# A nanobody against a DUF982 protein, substitution by substitution

The nanobody covers a largely helical surface on a DUF982 domain-containing protein from Rhizobiaceae. Here nonpolar side chains lie among polar and charged ones, with loops completing the site.

Target sequence: MKTFGFDKPDYFGAADLRICQSVFDIVASKAGVEPTSEEGERIAAIVVQLYRQGVKEPDRLRVLVESARGINIANAA

Starting nanobody: EVQLVESGGGLVQPGRSLTLSCAASGFTVSDYWMGWYRQAPGKQRELVAAIYSVIKVYADSVKGRFTISRDNAKNSIYLQMNSLRPEDTALYYCARHDLSGGDDERVYWGQGTQVTVSS

Folding the sequences together gives this model.
Amino acid sequence: MKTFGFDKPDYFGAADLRICQSVFDIVASKAGVEPTSEEGERIAAIVVQLYRQGVKEPDRLRVLVESARGINIANAA
Amino acid sequence: EVQLVESGGGLVQPGRSLTLSCAASGFTVSDYWMGWYRQAPGKQRELVAAIYSVIKVYADSVKGRFTISRDNAKNSIYLQMNSLRPEDTALYYCARHDLSGGDDERVYWGQGTQVTVSS
């Protein structure tokens, strides 16, 4: 598989995608955000950014994503 | 038969824009992790941008300048490249990731389209 060109440190494979998609689905659903909306795209970007920075455990990632977007404040009620 | 056909490359001056297109056949693009990669002379091939569902990934060097998008009706993905710089000069490839989860992750590549940014 040396023709794939995935030697870079920021490679993002199927396992990474599944975790990011799972966390995105939970956060967007709890916040009542349409997945394809502008806010949904921003949430997805935050998920990917934090994941690539090393936050790969799903529950921790979810908590940090919610904190970054202010979603915790809305959901704490 | 899986095929990926890139187009839209060319020679442009710094600061200009180009749109790359990748027309796919033999599969539905929305079912797969699709991406744009580039390889400059003497360098390793690197991810530029990728898309699946609402999740988009960008290389740090292109964030804010490049936008990946998908048109399901045309079974195509695009890369809008704005504010082009000489360091963006590379052969750009469209790619489909196979998410089968086997021993090796298979990627299907197009032939590439050349982008050259030069004054």

Every structure and change in binding described here is computed rather than measured. Numbering is sequential along each chain and follows no antibody scheme.

At the start, the binder's Trp33, in CDR1, rests on target Leu17, while its Leu99, in CDR3, meets target Ala14, Leu17 and Arg18. CDR2 covers several more target residues, including Phe12, Phe24 and Val48. Each candidate is built from, and compared with, the baseline: the best design so far.

## Candidate 1: Arg106Ser

The Arg106Ser mutant looks like a wash in the prediction. Neither side chain at this CDR3 position keeps contact with the target. Binder Gln44 now meets target Phe4, without evident benefit, and the baseline stays.

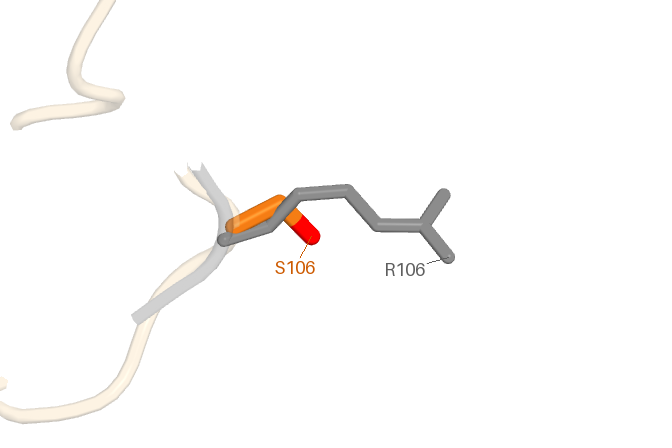
Arg106Ser, with the old side chain gray and the new orange; target residues, blue in close-ups, are too distant to appear here. The close-ups each come from a single predicted structure, whose polar contacts are dashed; the text counts only contacts that most of the models share.

## Candidate 2: Val57Met/Ser100Ile/Gly102Asp

According to the structural model, Val57Met/Ser100Ile/Gly102Asp greatly increases binding. In CDR2, Val57 touches target Phe12 and Val48; the longer, flexible methionine also reaches Asp16, Leu17, Cys20 and Tyr51. In CDR3, Ile100 and Asp102 only graze target Arg18, while binder Gly101 gains a backbone hydrogen bond to it.

Fuller packing at position 57 is a plausible cause, though the substitutions arrive together. All three enter the baseline.

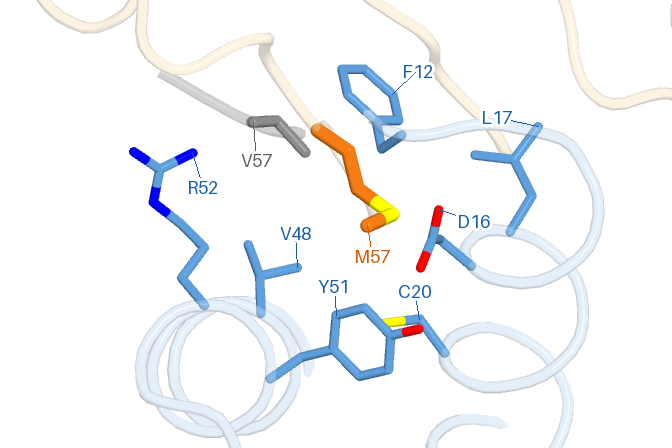
Val57Met among target Phe12, Asp16, Leu17, Cys20, Val48, Tyr51 and Arg52.

## Candidate 3: Tyr52Phe

The change is Tyr52Phe, and the predicted hold on the target is much looser. Tyr52, in CDR2, packs against target Gln21 and hydrogen-bonds to it. Phenylalanine lacks only the hydroxyl, suggesting that a polar group matters here, although the variant cannot be placed reliably on the target. Tyrosine stays.

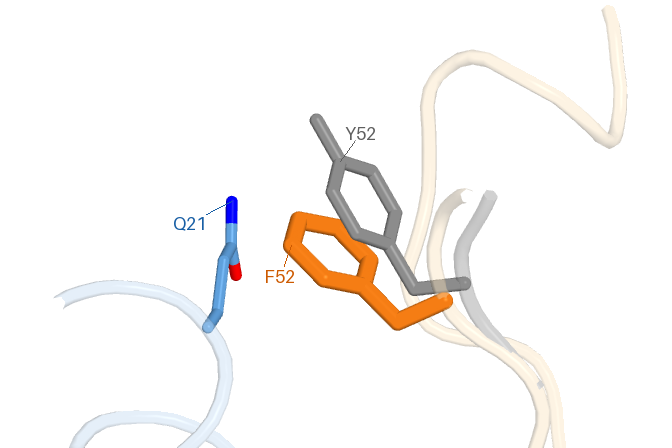
Tyr52Phe, overlaid on the baseline pose beside target Gln21.

## Candidate 4: Trp33Ile/Tyr58Phe/Glu105Tyr

Trp33Ile/Tyr58Phe/Glu105Tyr sharply weakens predicted affinity. Binder Ile33 touches target Ala14 and Leu17 but loses tryptophan's packing and hydrogen bond with Gln21. Phe58, in CDR2, keeps a backbone hydrogen bond to target Arg52, and Tyr105, in CDR3, adds contact with target Phe6.

The binder also shifts, separating its His97 from target Leu17 and breaking its Gly101 hydrogen bond. Losing Trp33 may be responsible, but its effect is not isolated. The baseline stands.

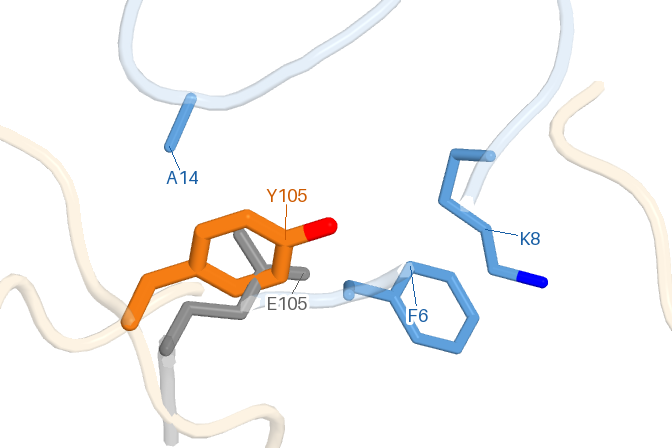
Glu105Tyr near target Phe6, Lys8 and Ala14, with the old binder overlaid on the new pose.

## Candidate 5: His97Ile

Against the target, the His97Ile variant is predicted to perform far better than the baseline. Both side chains at this CDR3 position lie against target Leu17, so the partner is unchanged. The likely difference is chemical: burying polar histidine costs it interactions with water, whereas nonpolar isoleucine suits a leucine neighbour. Ile97 is carried forward.

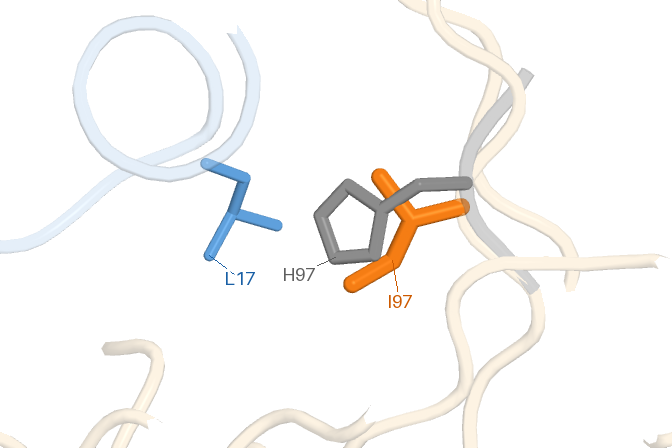
His97Ile beside target Leu17.

## Candidate 6: Tyr52Arg/Tyr58Trp/Asp103Asn

Honestly, the modelled Tyr52Arg/Tyr58Trp/Asp103Asn mutant looks like a wash. Binder Arg52 still lies against target Gln21, perhaps tolerated because it, like tyrosine, has a polar end. Position 58 trades a light touch on target Phe12 for packing and a backbone hydrogen bond with target Arg52. CDR3 position 103 still grazes target Arg18, while binder Met57 loses target Val48. Nothing is adopted.

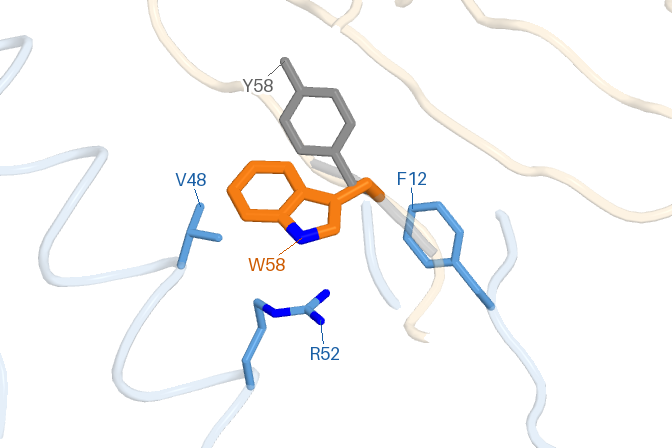
Tyr58Trp with target Phe12, Val48 and Arg52.

## Candidate 7: Tyr58Phe

According to the model, Tyr58Phe leaves binding essentially unaffected. Either ring only brushes target Phe12, so this hydroxyl appears dispensable. That also makes Tyr58Phe a less likely culprit in candidate 4. The baseline keeps tyrosine.

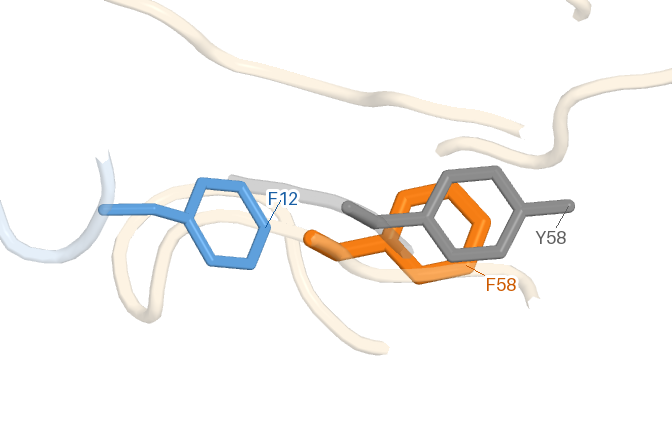
Tyr58Phe beside target Phe12.

## Candidate 8: Ile55Met/Ile100Trp/Asp103Gln

With Ile55Met/Ile100Trp/Asp103Gln, the computed hold is much looser. In CDR2, Ile55 rests on target Gln21 and Phe24; methionine keeps Phe24 but exchanges Gln21 for Cys20, Ala44, Val47 and Val48. Binder Trp100 makes no lasting contact, Gln103 still skims target Arg18, and binder Ala59 leaves target Phe12. Touching more residues evidently need not mean a better fit. The set is dropped.

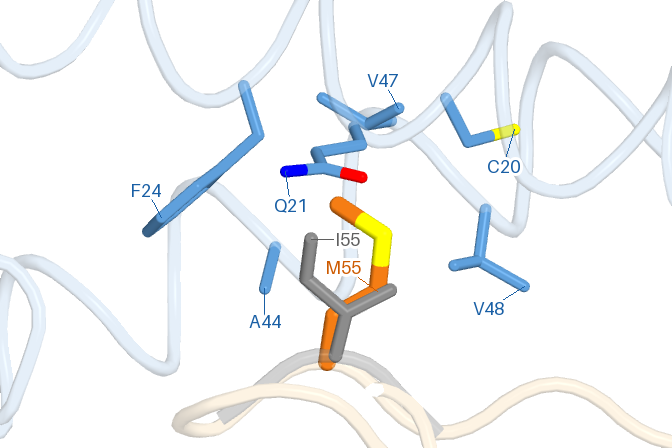
Ile55Met among target Cys20, Gln21, Phe24, Ala44, Val47 and Val48.

## Candidate 9: Ile55Phe/Gly101Glu/Asp104Ala

Ile55Phe/Gly101Glu/Asp104Ala greatly weakens expected affinity. Binder Phe55 keeps target Gln21 and Phe24 and adds Cys20, Ala44 and Val48. In CDR3, Glu101 loses the backbone hydrogen bond to target Arg18, Ala104 retains its own, Ile100 gains one, and Asp103 forms a salt bridge there.

These contacts do not explain the loss, though a bulky ring at position 55 might strain the fit. The baseline is unchanged.

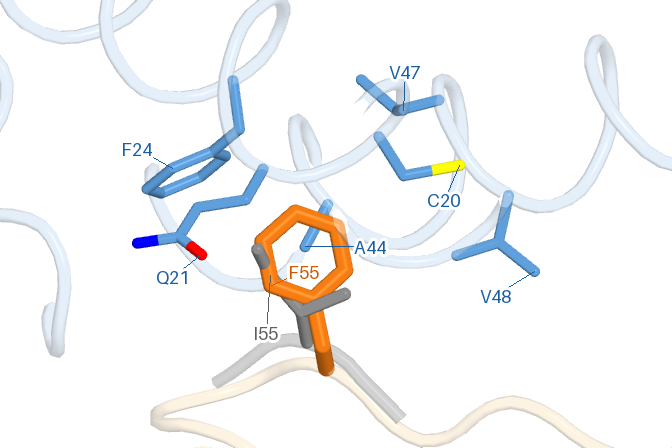
Ile55Phe among target Cys20, Gln21, Phe24, Ala44, Val47 and Val48.

## Candidate 10: Gly101Arg

The Gly101Arg variant is predicted to perform on par with the baseline. Its backbone hydrogen bond to target Arg18 gives way to a glancing contact, so losing that bond alone probably does not explain candidate 9. Glycine remains.

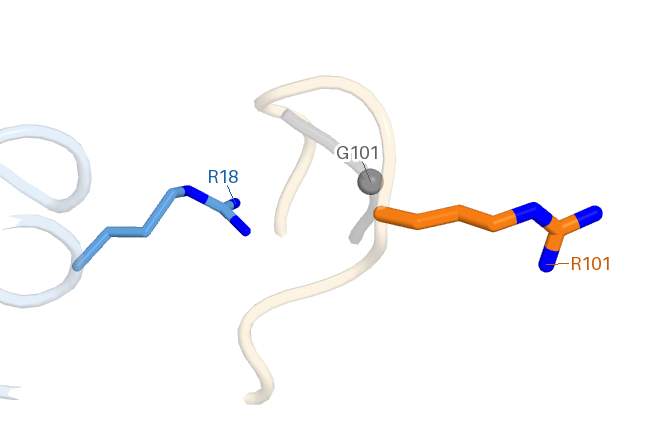
Gly101Arg beside target Arg18.

## Candidate 11: Val29Ile/Asp31Glu/Asp103Ser

As modelled, Val29Ile/Asp31Glu/Asp103Ser looks like neither a gain nor a loss. The CDR1 positions 29 and 31 have no stable target contact before or after, and binder position 103 stays at the fringe of target Arg18. A like-charge approach between binder Lys63 and target Arg52 disappears without apparent reward. The baseline stays.

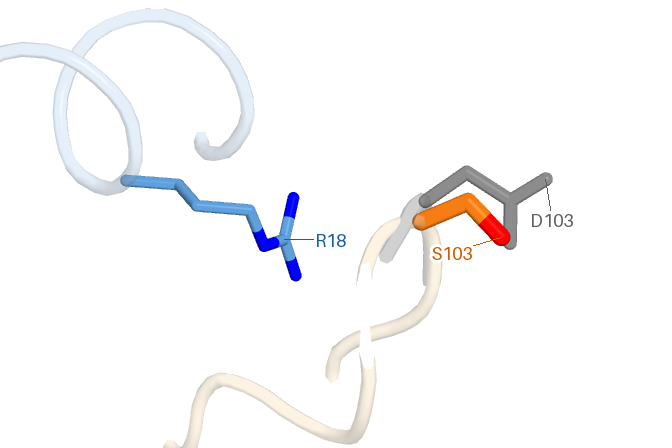
Asp103Ser beside target Arg18.

## Candidate 12: Ser53His/Ala59Tyr/Leu99Gln

According to the structural model, Ser53His/Ala59Tyr/Leu99Gln greatly decreases binding. In the baseline's CDR2, Ser53 skims target Pro35 and Thr36, and Ala59 sits against target Phe12. Binder Leu99 packs against target Ala14 and Arg18. The variant has no dependable pose, so crowding in CDR2 and lost nonpolar packing at position 99 are only possibilities. None of the substitutions is kept.

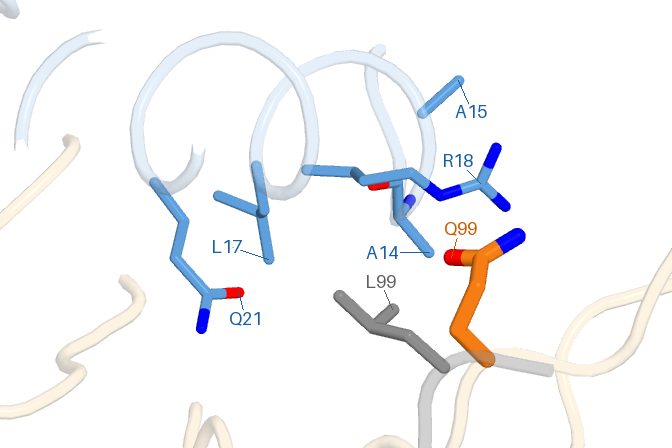
Leu99Gln with target Ala14, Ala15, Leu17, Arg18 and Gln21.

## Candidate 13: Ser53Tyr/Leu99Glu/Asp103Gln

The change is Ser53Tyr/Leu99Glu/Asp103Gln, and the predicted grip is far looser. Binder Tyr53 settles against target Pro35, but Glu99 and Gln103 make no sustained contact. The pose moves, parting binder Ile97 from target Leu17 and breaking the bond from binder Asp104 to target Arg18.

Replacing Leu99 with a polar residue again accompanies a large loss, though position 53 also grows both times. The baseline holds.

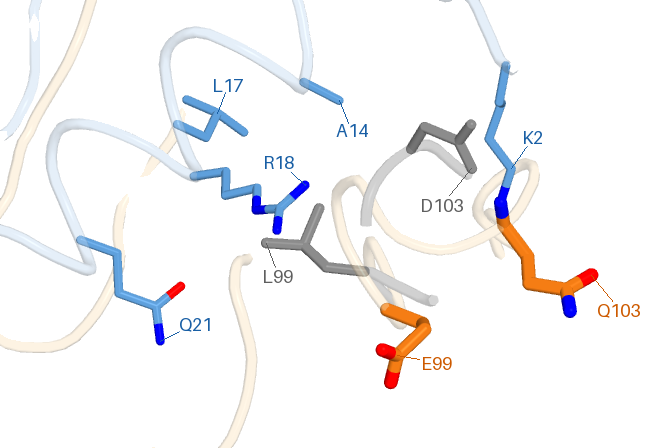
Leu99Glu and Asp103Gln with target Lys2, Ala14, Leu17, Arg18 and Gln21.

## Candidate 14: Ile100Leu/Asp102Asn/Asp104Gly

Ile100Leu/Asp102Asn/Asp104Gly leaves predicted affinity about as it is. Binder Leu100 gains a backbone hydrogen bond to target Arg18, Asn102 still brushes it, and Gly104 keeps the backbone bond that aspartate makes. Such bonds need no particular side chain, which may explain the tolerance. The baseline is retained.

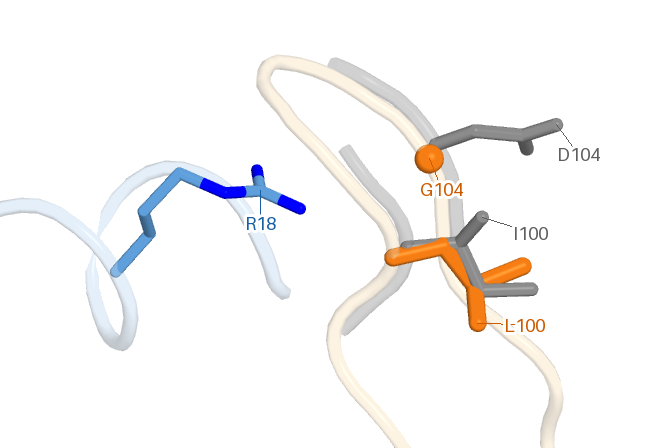
Asp104Gly and Ile100Leu around target Arg18.

## Candidate 15: Ile55Thr/Met57Val/Tyr58Glu

The Ile55Thr/Met57Val/Tyr58Glu variant is computed to perform far worse than the baseline. Binder Thr55 touches target Ala44 instead of Gln21 and Phe24. Binder Val57 keeps target Phe12, Leu17 and Val48 but misses Asp16, Cys20 and Tyr51. The binder's Glu58 gains a backbone bond to target Arg52, while its Ala59 loses target Phe12. Thinner CDR2 packing is the likely cost, and the set is discarded.

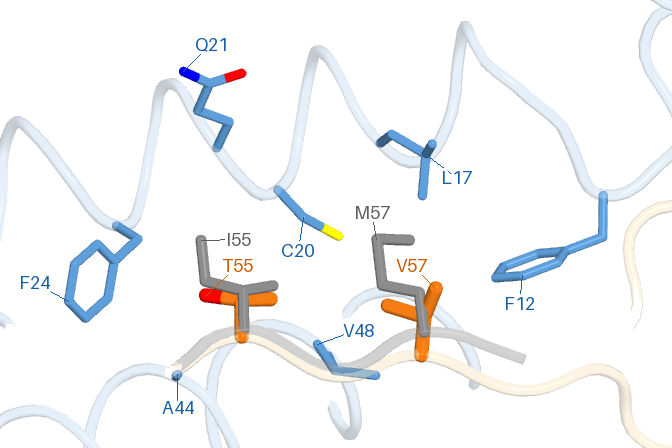
Met57Val and Ile55Thr with target Phe12, Leu17, Cys20, Gln21, Phe24, Ala44 and Val48.

## Candidate 16: Met57Asp

In the prediction, Met57Asp looks like a large step backward. Aspartate keeps target Phe12 and Val48 and forms a salt bridge with target Arg52, but gives up Asp16, Leu17, Cys20 and Tyr51. The ion pair apparently cannot repay the lost packing and the cost of placing a charge in mostly nonpolar surroundings. Methionine stays.

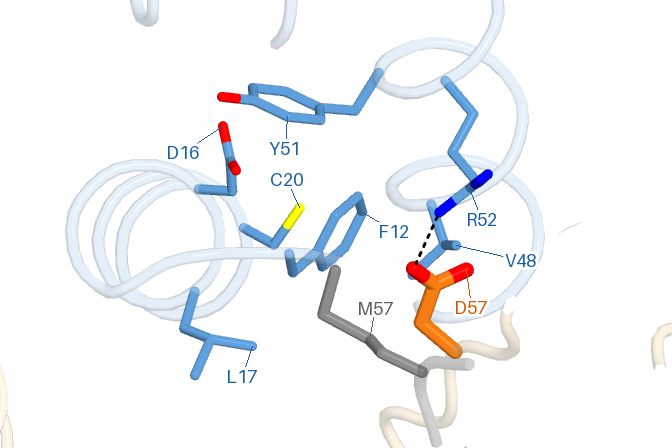
Met57Asp among target Phe12, Asp16, Leu17, Cys20, Val48, Tyr51 and Arg52.

## What this target wants

The best design is candidate 5, carrying Val57Met/His97Ile/Ser100Ile/Gly102Asp, and it is predicted to bind far better than the start.

Final nanobody: EVQLVESGGGLVQPGRSLTLSCAASGFTVSDYWMGWYRQAPGKQRELVAAIYSVIKMYADSVKGRFTISRDNAKNSIYLQMNSLRPEDTALYYCARIDLIGDDDERVYWGQGTQVTVSS

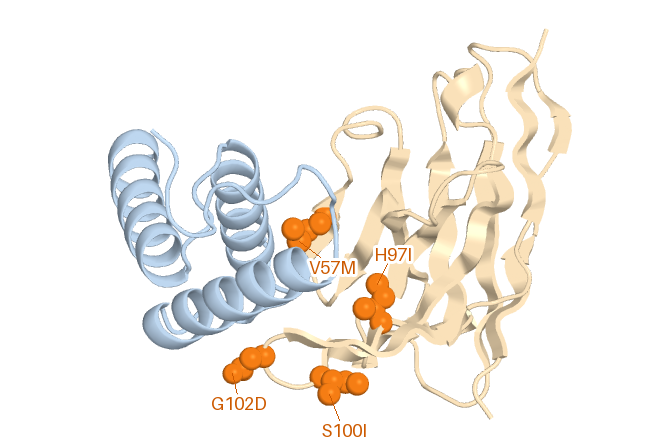
The final complex, with the target pale blue, the binder pale orange and side chains that differ from the start as orange spheres.

The predictions favor nonpolar packing around target Leu17. The clearest preferences are a long, uncharged methionine at binder position 57 and isoleucine rather than histidine at 97. Beside target Gln21, they favor side chains that pack and can hydrogen-bond: binder Tyr52 and, less certainly, Trp33. Binder Ile55, against target Phe24, and Leu99, against target Ala14, also seem best kept medium-sized and aliphatic, although that evidence comes from combined substitutions.

Binder position 58 and the CDR3 stretch from 100 to 104, which meets target Arg18 mainly through its backbone, accept several replacements without predicted gain. The predictions argue against aspartate at 57, phenylalanine at 52 and, more tentatively, polar residues at 99 or extra bulk at 53 and 55. They favor preserving the central packing over trading it for a new hydrogen bond or salt bridge.